Single edits to a minibinder for a Halobacteria nucleotidyltransferase

The target is a nucleotidyltransferase from Halobacteria.

Target sequence: MSTLDERYLDVLRTLSTTLDDDVVEWAVTGSTGLALQGVPLSPDDVDVQTTGDGIYEIAERFAEHVVDPVSFSESAAIRSHFGALELDGVRVELMGGVQKRRADGTWKPPVDVADHRTFADAEGVRVPVLSLRYEAEAYERLGRSERAALLSEHVE

Starting binder: QTEEEKERARIERGLDKFALLVFAYFEDDDDKEEADALFREALAAFAAWFRAQEGRATSSERFEFFAAWFDSQ

In silico complex, binder last:
């Protein structure tokens, strides 16, 4: 039983049915993705991780809902694309193609979203989500061992 | 649930978003122990900054803080 209210479930289903995950590589992350996987959390927005090409495709598909146009930010060490949508009053934050610069000045490939995602059920629609195992590892590296253990309890 | 508890939870969710961003950057670093130590320092700096913003920052603003912090190291 998901702790997400109906509005969040509707947003997730709209994203999943509009975006073909064989064409656009994306996944829900953050507290909404955790809640969809059974962790008892109450999110206040939706977070989407995608590729540099994927973020533009998402923004195009949802053009009437864009509240922050896609932009690209680059520093000496890191770069990424960012944007945001609003669907049914819910903010959907987008991050695409995040990269770290190597010591030799070249850019590492972006993290492969498809390698770290699984699919969760939003009452009849499958939604790609970053796996609890991947996110629990992140919490462990943060030193948030209690949160990581909580997520691990919900790993099948 | 008090207003203080709600604000703390909101701030913790913002810290979690930053942590996932940083983890993606350090996933394949050669020196994992050194990377993790730097990661925790960045998170502590971000937490102080983010709390000073009262937890009000866009994804782009959070990224710019992160990028500037790492560039200064």
């Amino acid at each position: 039983m998901s702790t997400l209210d109906e509005r969040y479930l509707d947003v997730l289903r709209t994203l999943s049915t509009t975006l073909d995950d064989d064409v656009v590589e994306w996944a829900v992350t953050g507290s909404t993705g955790l809640a969809l996987q059974g962790v008892p959390l109450s999110p206040d927005d939706v977070d989407v991780q995608t590729t540099g090409d994927g973020i533009y495709e998402i923004a195009e598909r949802f053009a009437e809902h864009v509240v922050d146009p896609v932009s690209f930010s680059e520093s000496a060490a890191i770069r990424s694309h960012f944007g945001a949508l609003e669907l049914d009053g819910v903010r959907v934050e987008l991050m695409g193609g995040v990269q770290k610069r190597r010591a030799d000045g070249t850019w590492k490939p972006p993290v492969d979203v498809a390698d770290h995602r699984t699919f969760a059920d939003a009452e009849g629609v499958r939604v790609p989500v970053l796996s609890l195992r991947y996110e629990a590892e992140a919490y462990e590296r943060l030193g948030r061992s209690e949160r990581a253990a909580l997520l691990s309890e919900h790993v099948e | 649930q008090t207003e203080e508890e709600k604000e703390r939870a909101r701030i913790e969710r913002g810290l979690d978003k930053f942590a996932l961003l940083v983890f993606a950057y350090f996933e394949d670093d050669d020196d994992k122990e050194e990377a993790d130590a730097l990661f925790r320092e960045a998170l502590a700096a971000f937490a102080a900054w983010f709390r000073a913003q009262e937890g009000r920052a866009t994804s782009s603003e959070r990224f710019e803080f992160f990028a500037a912090w790492f560039d200064s190291q």

All structures and effects on binding described here are computed, and none has been measured.

The first candidate is F23Y, on helix 1 of the binder, where the phenylalanine lies against target Y134, E137 and A138. Predicted affinity holds steady, so the starting design remains the baseline. The tyrosine keeps those contacts and also reaches target R141, which suggests that the shared aromatic ring does the useful work.

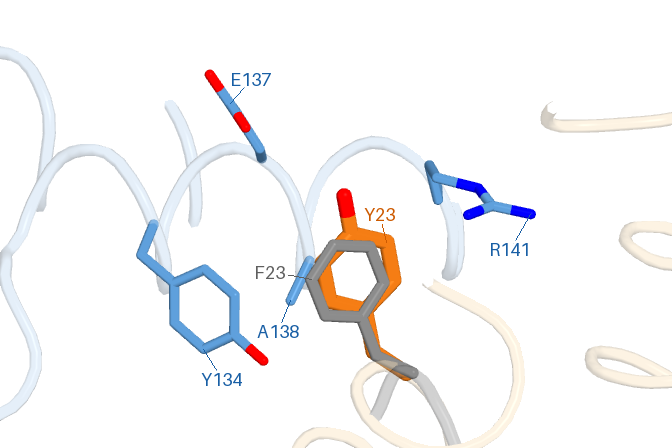
F23Y beside target Y134, E137, A138 and R141, with the old side chain in gray, the new one in orange and target residues in blue. The close-ups each come from a single predicted structure, whose polar contacts are dashed; a bond that most other predictions lack is treated as absent in the text.

A19Y enlarges a helix 1 alanine that only grazes target L142. The candidate is level with the baseline by the score and is set aside. The new ring rests on target Y139, while binder K17 stops packing against target D47, so a gain and a loss may cancel.

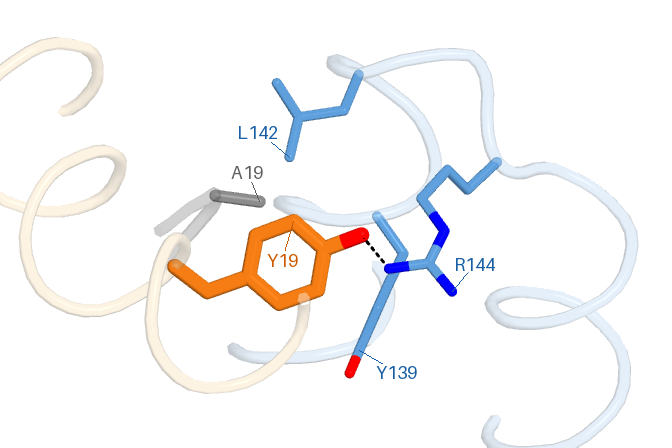
A19Y with target Y139, L142 and R144.

On helix 3, S60K replaces a serine in faint contact with target S73 and F82. Predicted affinity rises sharply, and this becomes the baseline. The lysine hydrogen bonds to target S71 and lies along F82. Its length probably suits the spot, with a hydrocarbon stem to cover the ring and an amine to reach the hydroxyl. Contacts shift elsewhere too: binder R13 picks up target S31 and the S42 backbone, while binder K17 and S59 lose polar links to target E93.

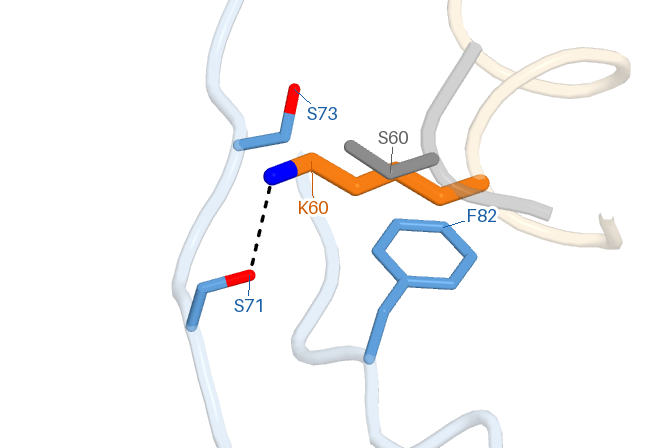
S60K with target S71, S73 and F82.

D71F alters the end of helix 3, where the aspartate brushes the target loop of S75, A76 and A77. The modelled interface deteriorates badly, and the edit is dropped. The phenylalanine makes only glancing contact with A76, so the likely problem is a large hydrophobic group left exposed where a charged one was comfortable.

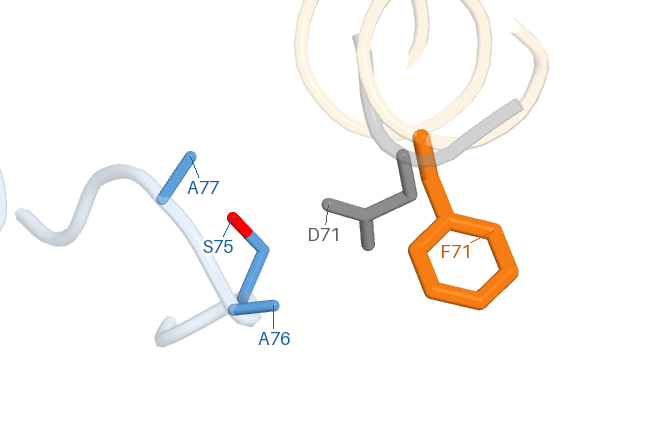
D71F next to target S75, A76 and A77.

D29M is in the loop after binder helix 1, at an aspartate that lightly touches target K108 in the current model. This edit is expected to reduce affinity greatly and is not kept. Methionine finds no lasting partner, and binder L15, D16 and V22 lose their packing on target R144, R147 and L142, respectively. The aspartate pairs with target K100 in the starting model, so a negative charge near these lysines may help position the binder.

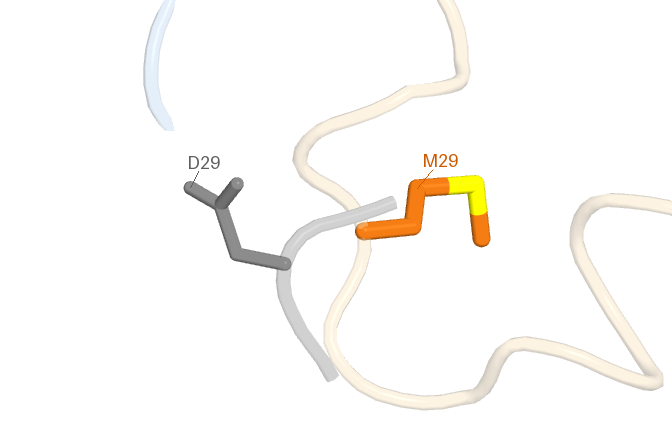
D29M with the old binder overlaid on the new pose and no target residue near enough to draw.

Back on helix 1, A24Q changes an alanine that scarcely reaches target Y134. The candidate is superior by the score, and A24Q joins S60K in the baseline. Glutamine hydrogen bonds to target Q49 and Y134 and packs against V111 and Y134. It appears to fill space that alanine leaves open, while giving its amide polar partners.

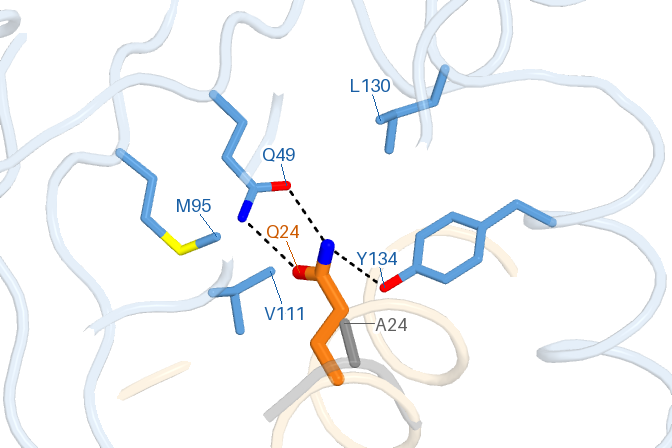
A24Q among target Q49, M95, V111, L130 and Y134.

A48P affects a helix 2 alanine with no stable contact to the target. Predicted binding is essentially unchanged, and alanine stays. The proline makes no steady contact either. Proline usually strains a helix, so this tie says little about whether the fold would tolerate it.

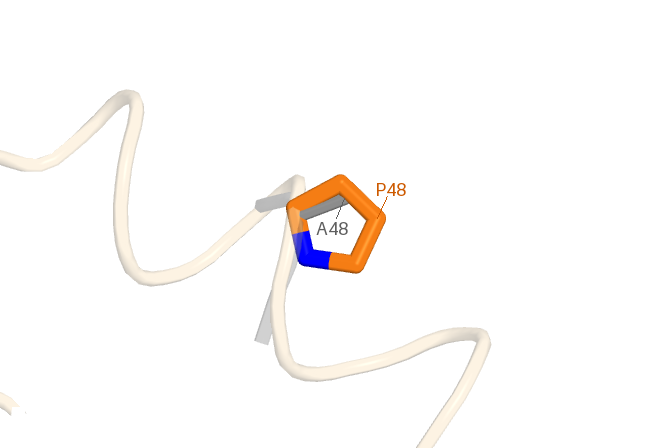
A48P, with no target residue close enough to show.

Next comes A67Q, at a helix 3 alanine just within reach of target S75 and I78. Predicted affinity neither rises nor falls appreciably, and the baseline stands. Glutamine hydrogen bonds to target S73 and the I78 backbone, and packs against S75 and I78. The added contacts bring no clear benefit, perhaps because they replace equally good bonds to water.

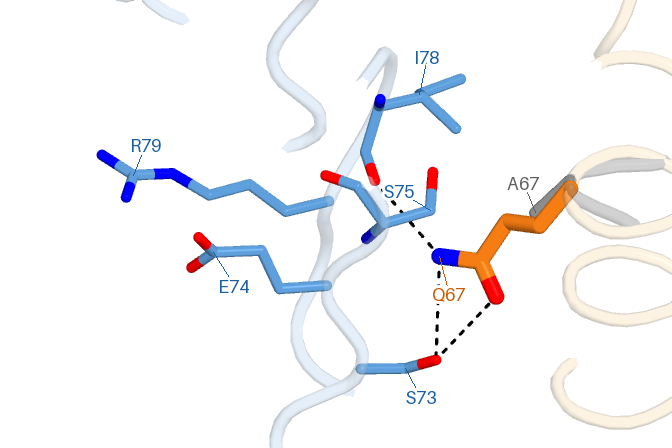
A67Q with target S73, E74, S75, I78 and R79.

E12Q swaps an acid for its amide on helix 1, where the glutamate forms a salt bridge with target R144. The edit is predicted to diminish binding and is discarded. Glutamine settles against target R147, and R144 also loses its bridge to binder D16 and its packing with binder L15. The charge at position 12 seems to hold that arginine where several binder residues can use it.

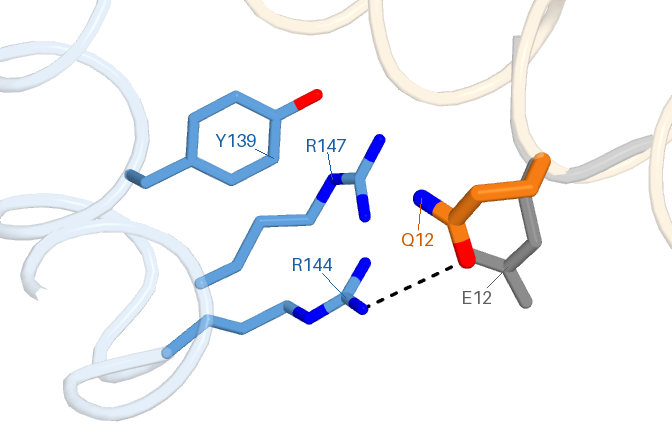
E12Q with target Y139, R144 and R147.

L20N replaces a helix 1 leucine nestled against target T29, L130 and Y134. Predicted affinity falls, so leucine is retained. Asparagine only skims target Q49, L130, Y134 and E135, and binder Q24 loses its hydrogen bond to Y134. A shorter, polar side chain is probably a poor match for this largely hydrophobic patch.

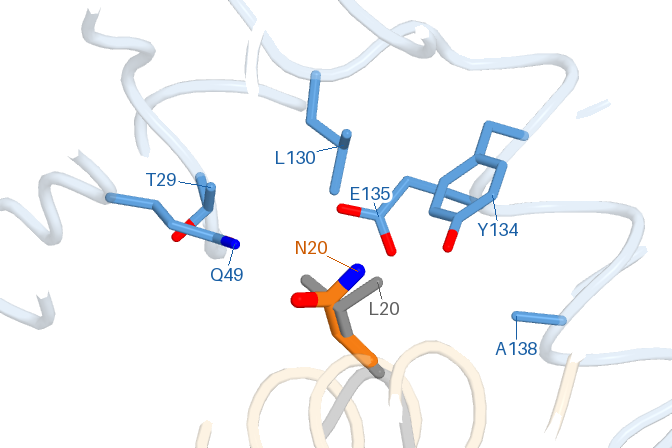
L20N amid target T29, Q49, L130, Y134, E135 and A138.

D29N returns to the loop aspartate, which in the present baseline forms a salt bridge with target K100. By the score this candidate is inferior, and it goes no further. Asparagine keeps only a slight touch on K100. Although the backbone of binder Y25 gains a hydrogen bond to that lysine, binder E12 and D16 lose their bridges to target R144. Since both methionine and the similarly shaped asparagine fall short, the negative charge is the likeliest requirement.

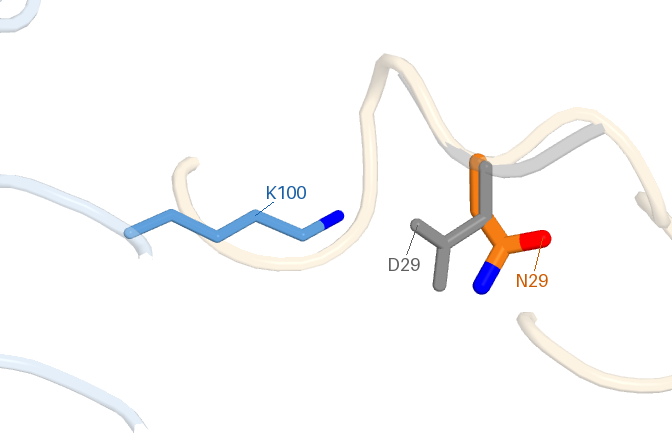
D29N with target K100.

The neighboring edit D30E lengthens a loop aspartate that has no consistent target partner. The modelled interface is about as good as before, and the baseline is unchanged. Glutamate also stays clear of the target, as fits a conservative swap outside the contact area.

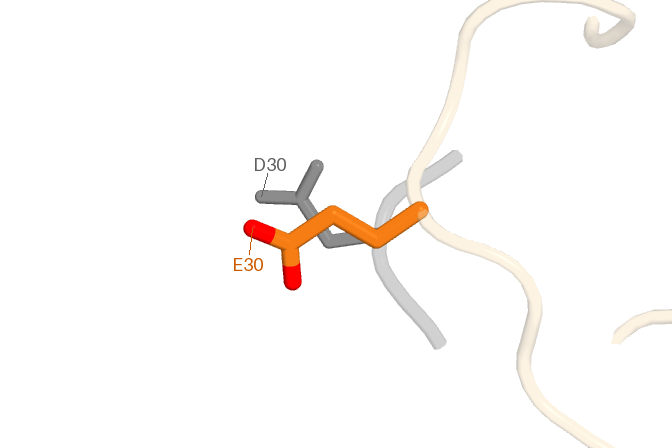
D30E, with no target residue within drawing range.

F39G removes a helix 2 side chain that rests on target L142. The edit is expected to enhance affinity and is carried forward with S60K and A24Q. Glycine hardly touches L142, while the backbone of binder Y25 gains a hydrogen bond to target K100. The local contacts do not explain the result, though losing the bulky ring might let the binder seat differently.

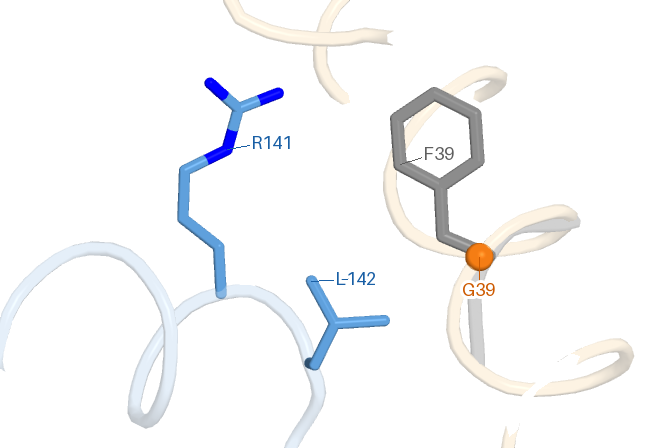
F39G with target R141 and L142.

A19M revisits the helix 1 alanine, which now sits snugly against target L142. The modelled interface deteriorates, so alanine remains. Methionine contacts target A138, Y139, L142 and R144, but binder D16 loses its packing on target R147, L20 its packing on Y134, and E12 its backbone hydrogen bond to R144. Tyrosine was tolerated here on an earlier baseline, so size alone is an unlikely explanation. The cost may lie in how methionine disturbs its neighbors in this background.

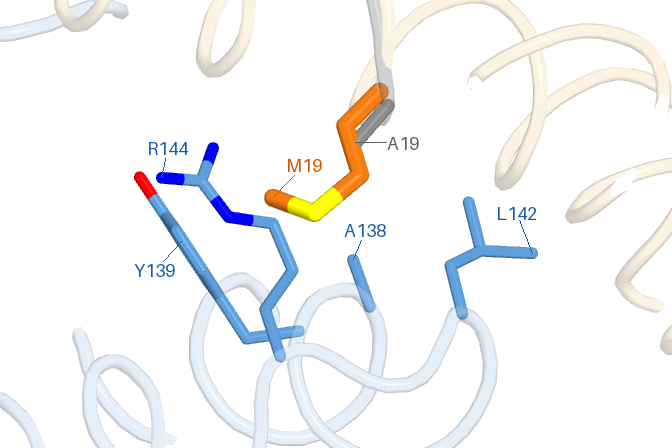
A19M with target A138, Y139, L142 and R144.

L15E puts an acid on helix 1 in place of a leucine that leans on target R144. There is no real change in predicted affinity, and the edit is left out. Glutamate forms a salt bridge with R144, and binder E12 gains one with target R147, while binder D16 stops packing on R147. Charge pairing and hydrophobic contact seem to be worth about the same here.

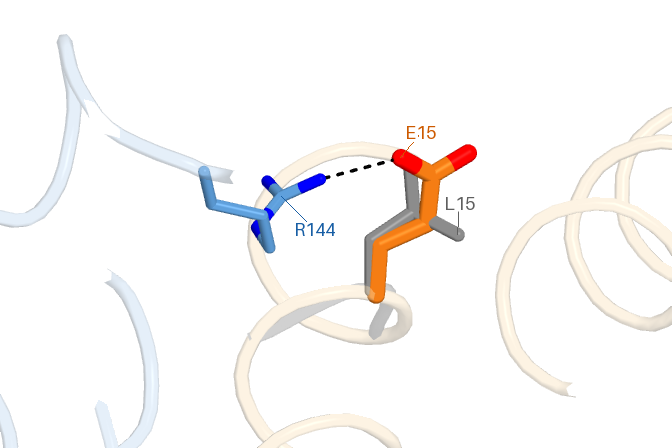
L15E beside target R144.

F70W enlarges a helix 3 ring that lies on target A77. The score does not separate it from the baseline, so phenylalanine stays. Tryptophan touches the same alanine, and binder R62 loses its salt bridge to target E93. The larger ring apparently finds nothing more to cover.

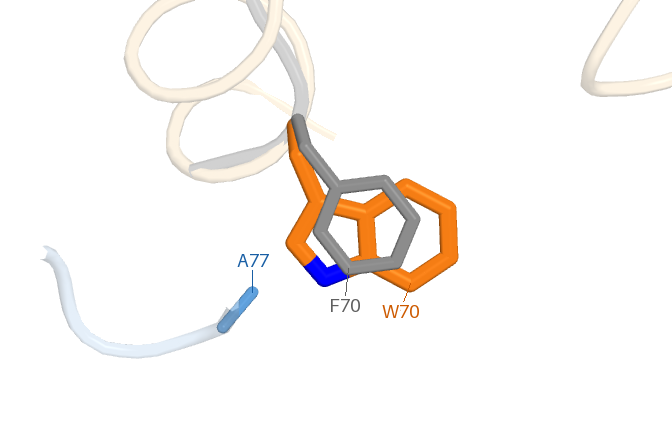
F70W beside target A77.

R13N changes a helix 1 arginine that packs against target S31, P43 and D44, hydrogen bonds to the S42 backbone and forms a salt bridge with D44. Binding is predicted to stay much the same, and arginine is kept. Asparagine preserves the S31 and S42 contacts and hydrogen bonds to target D44 and R147, which may make up for the lost charge pair.

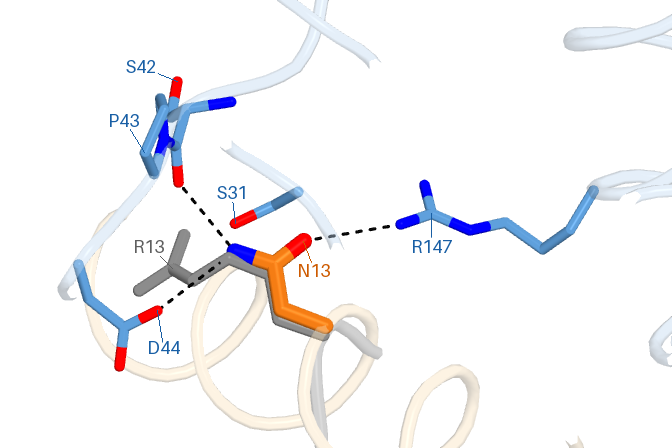
R13N with target S31, S42, P43, D44 and R147.

The best design overall is A24Q/F39G/S60K. Its predicted affinity is far above that of the start, and its interface is modelled with confidence.

Final binder: QTEEEKERARIERGLDKFALLVFQYFEDDDDKEEADALGREALAAFAAWFRAQEGRATSKERFEFFAAWFDSQ

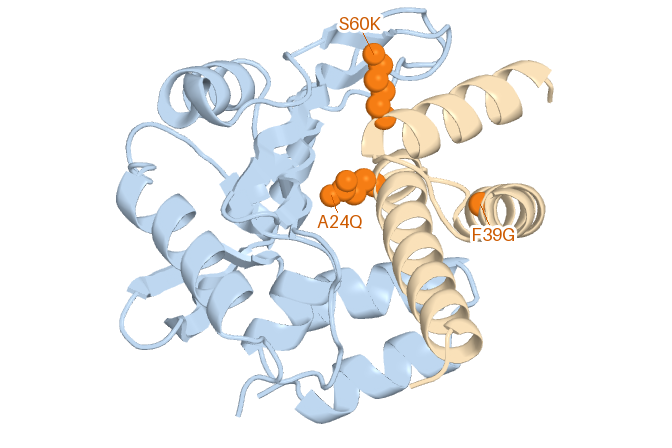
The whole final complex, with the target in pale blue, the binder in pale orange and the A24Q/F39G/S60K positions as orange spheres.

The predictions favor a binder whose helix 1 matches both the charged and the hydrophobic parts of this target. Acids at binder positions 12 and 16 engage target R144 and R147, and binder K17 pairs with target D45 and D47. Position 13 can serve the target loop around D44 with either arginine or asparagine. Around target Y134, the preferred set is a hydrophobic leucine at 20, an aromatic ring at 23 and a glutamine at 24 that reaches target Q49.

Beyond that helix, the models favor acids at binder positions 28 and 29 facing target K108 and K100, and glycine over phenylalanine at 39. On helix 3 they favor a lysine at 60 spanning target F82 and S71, next to binder F63 on target I78 and F82. They argue against neutralizing binder E12 or D29, putting a small polar residue at 20, or placing methionine at 19 or an exposed phenylalanine at 71. Extra contacts alone, as at positions 19 and 67, do not reliably raise predicted affinity.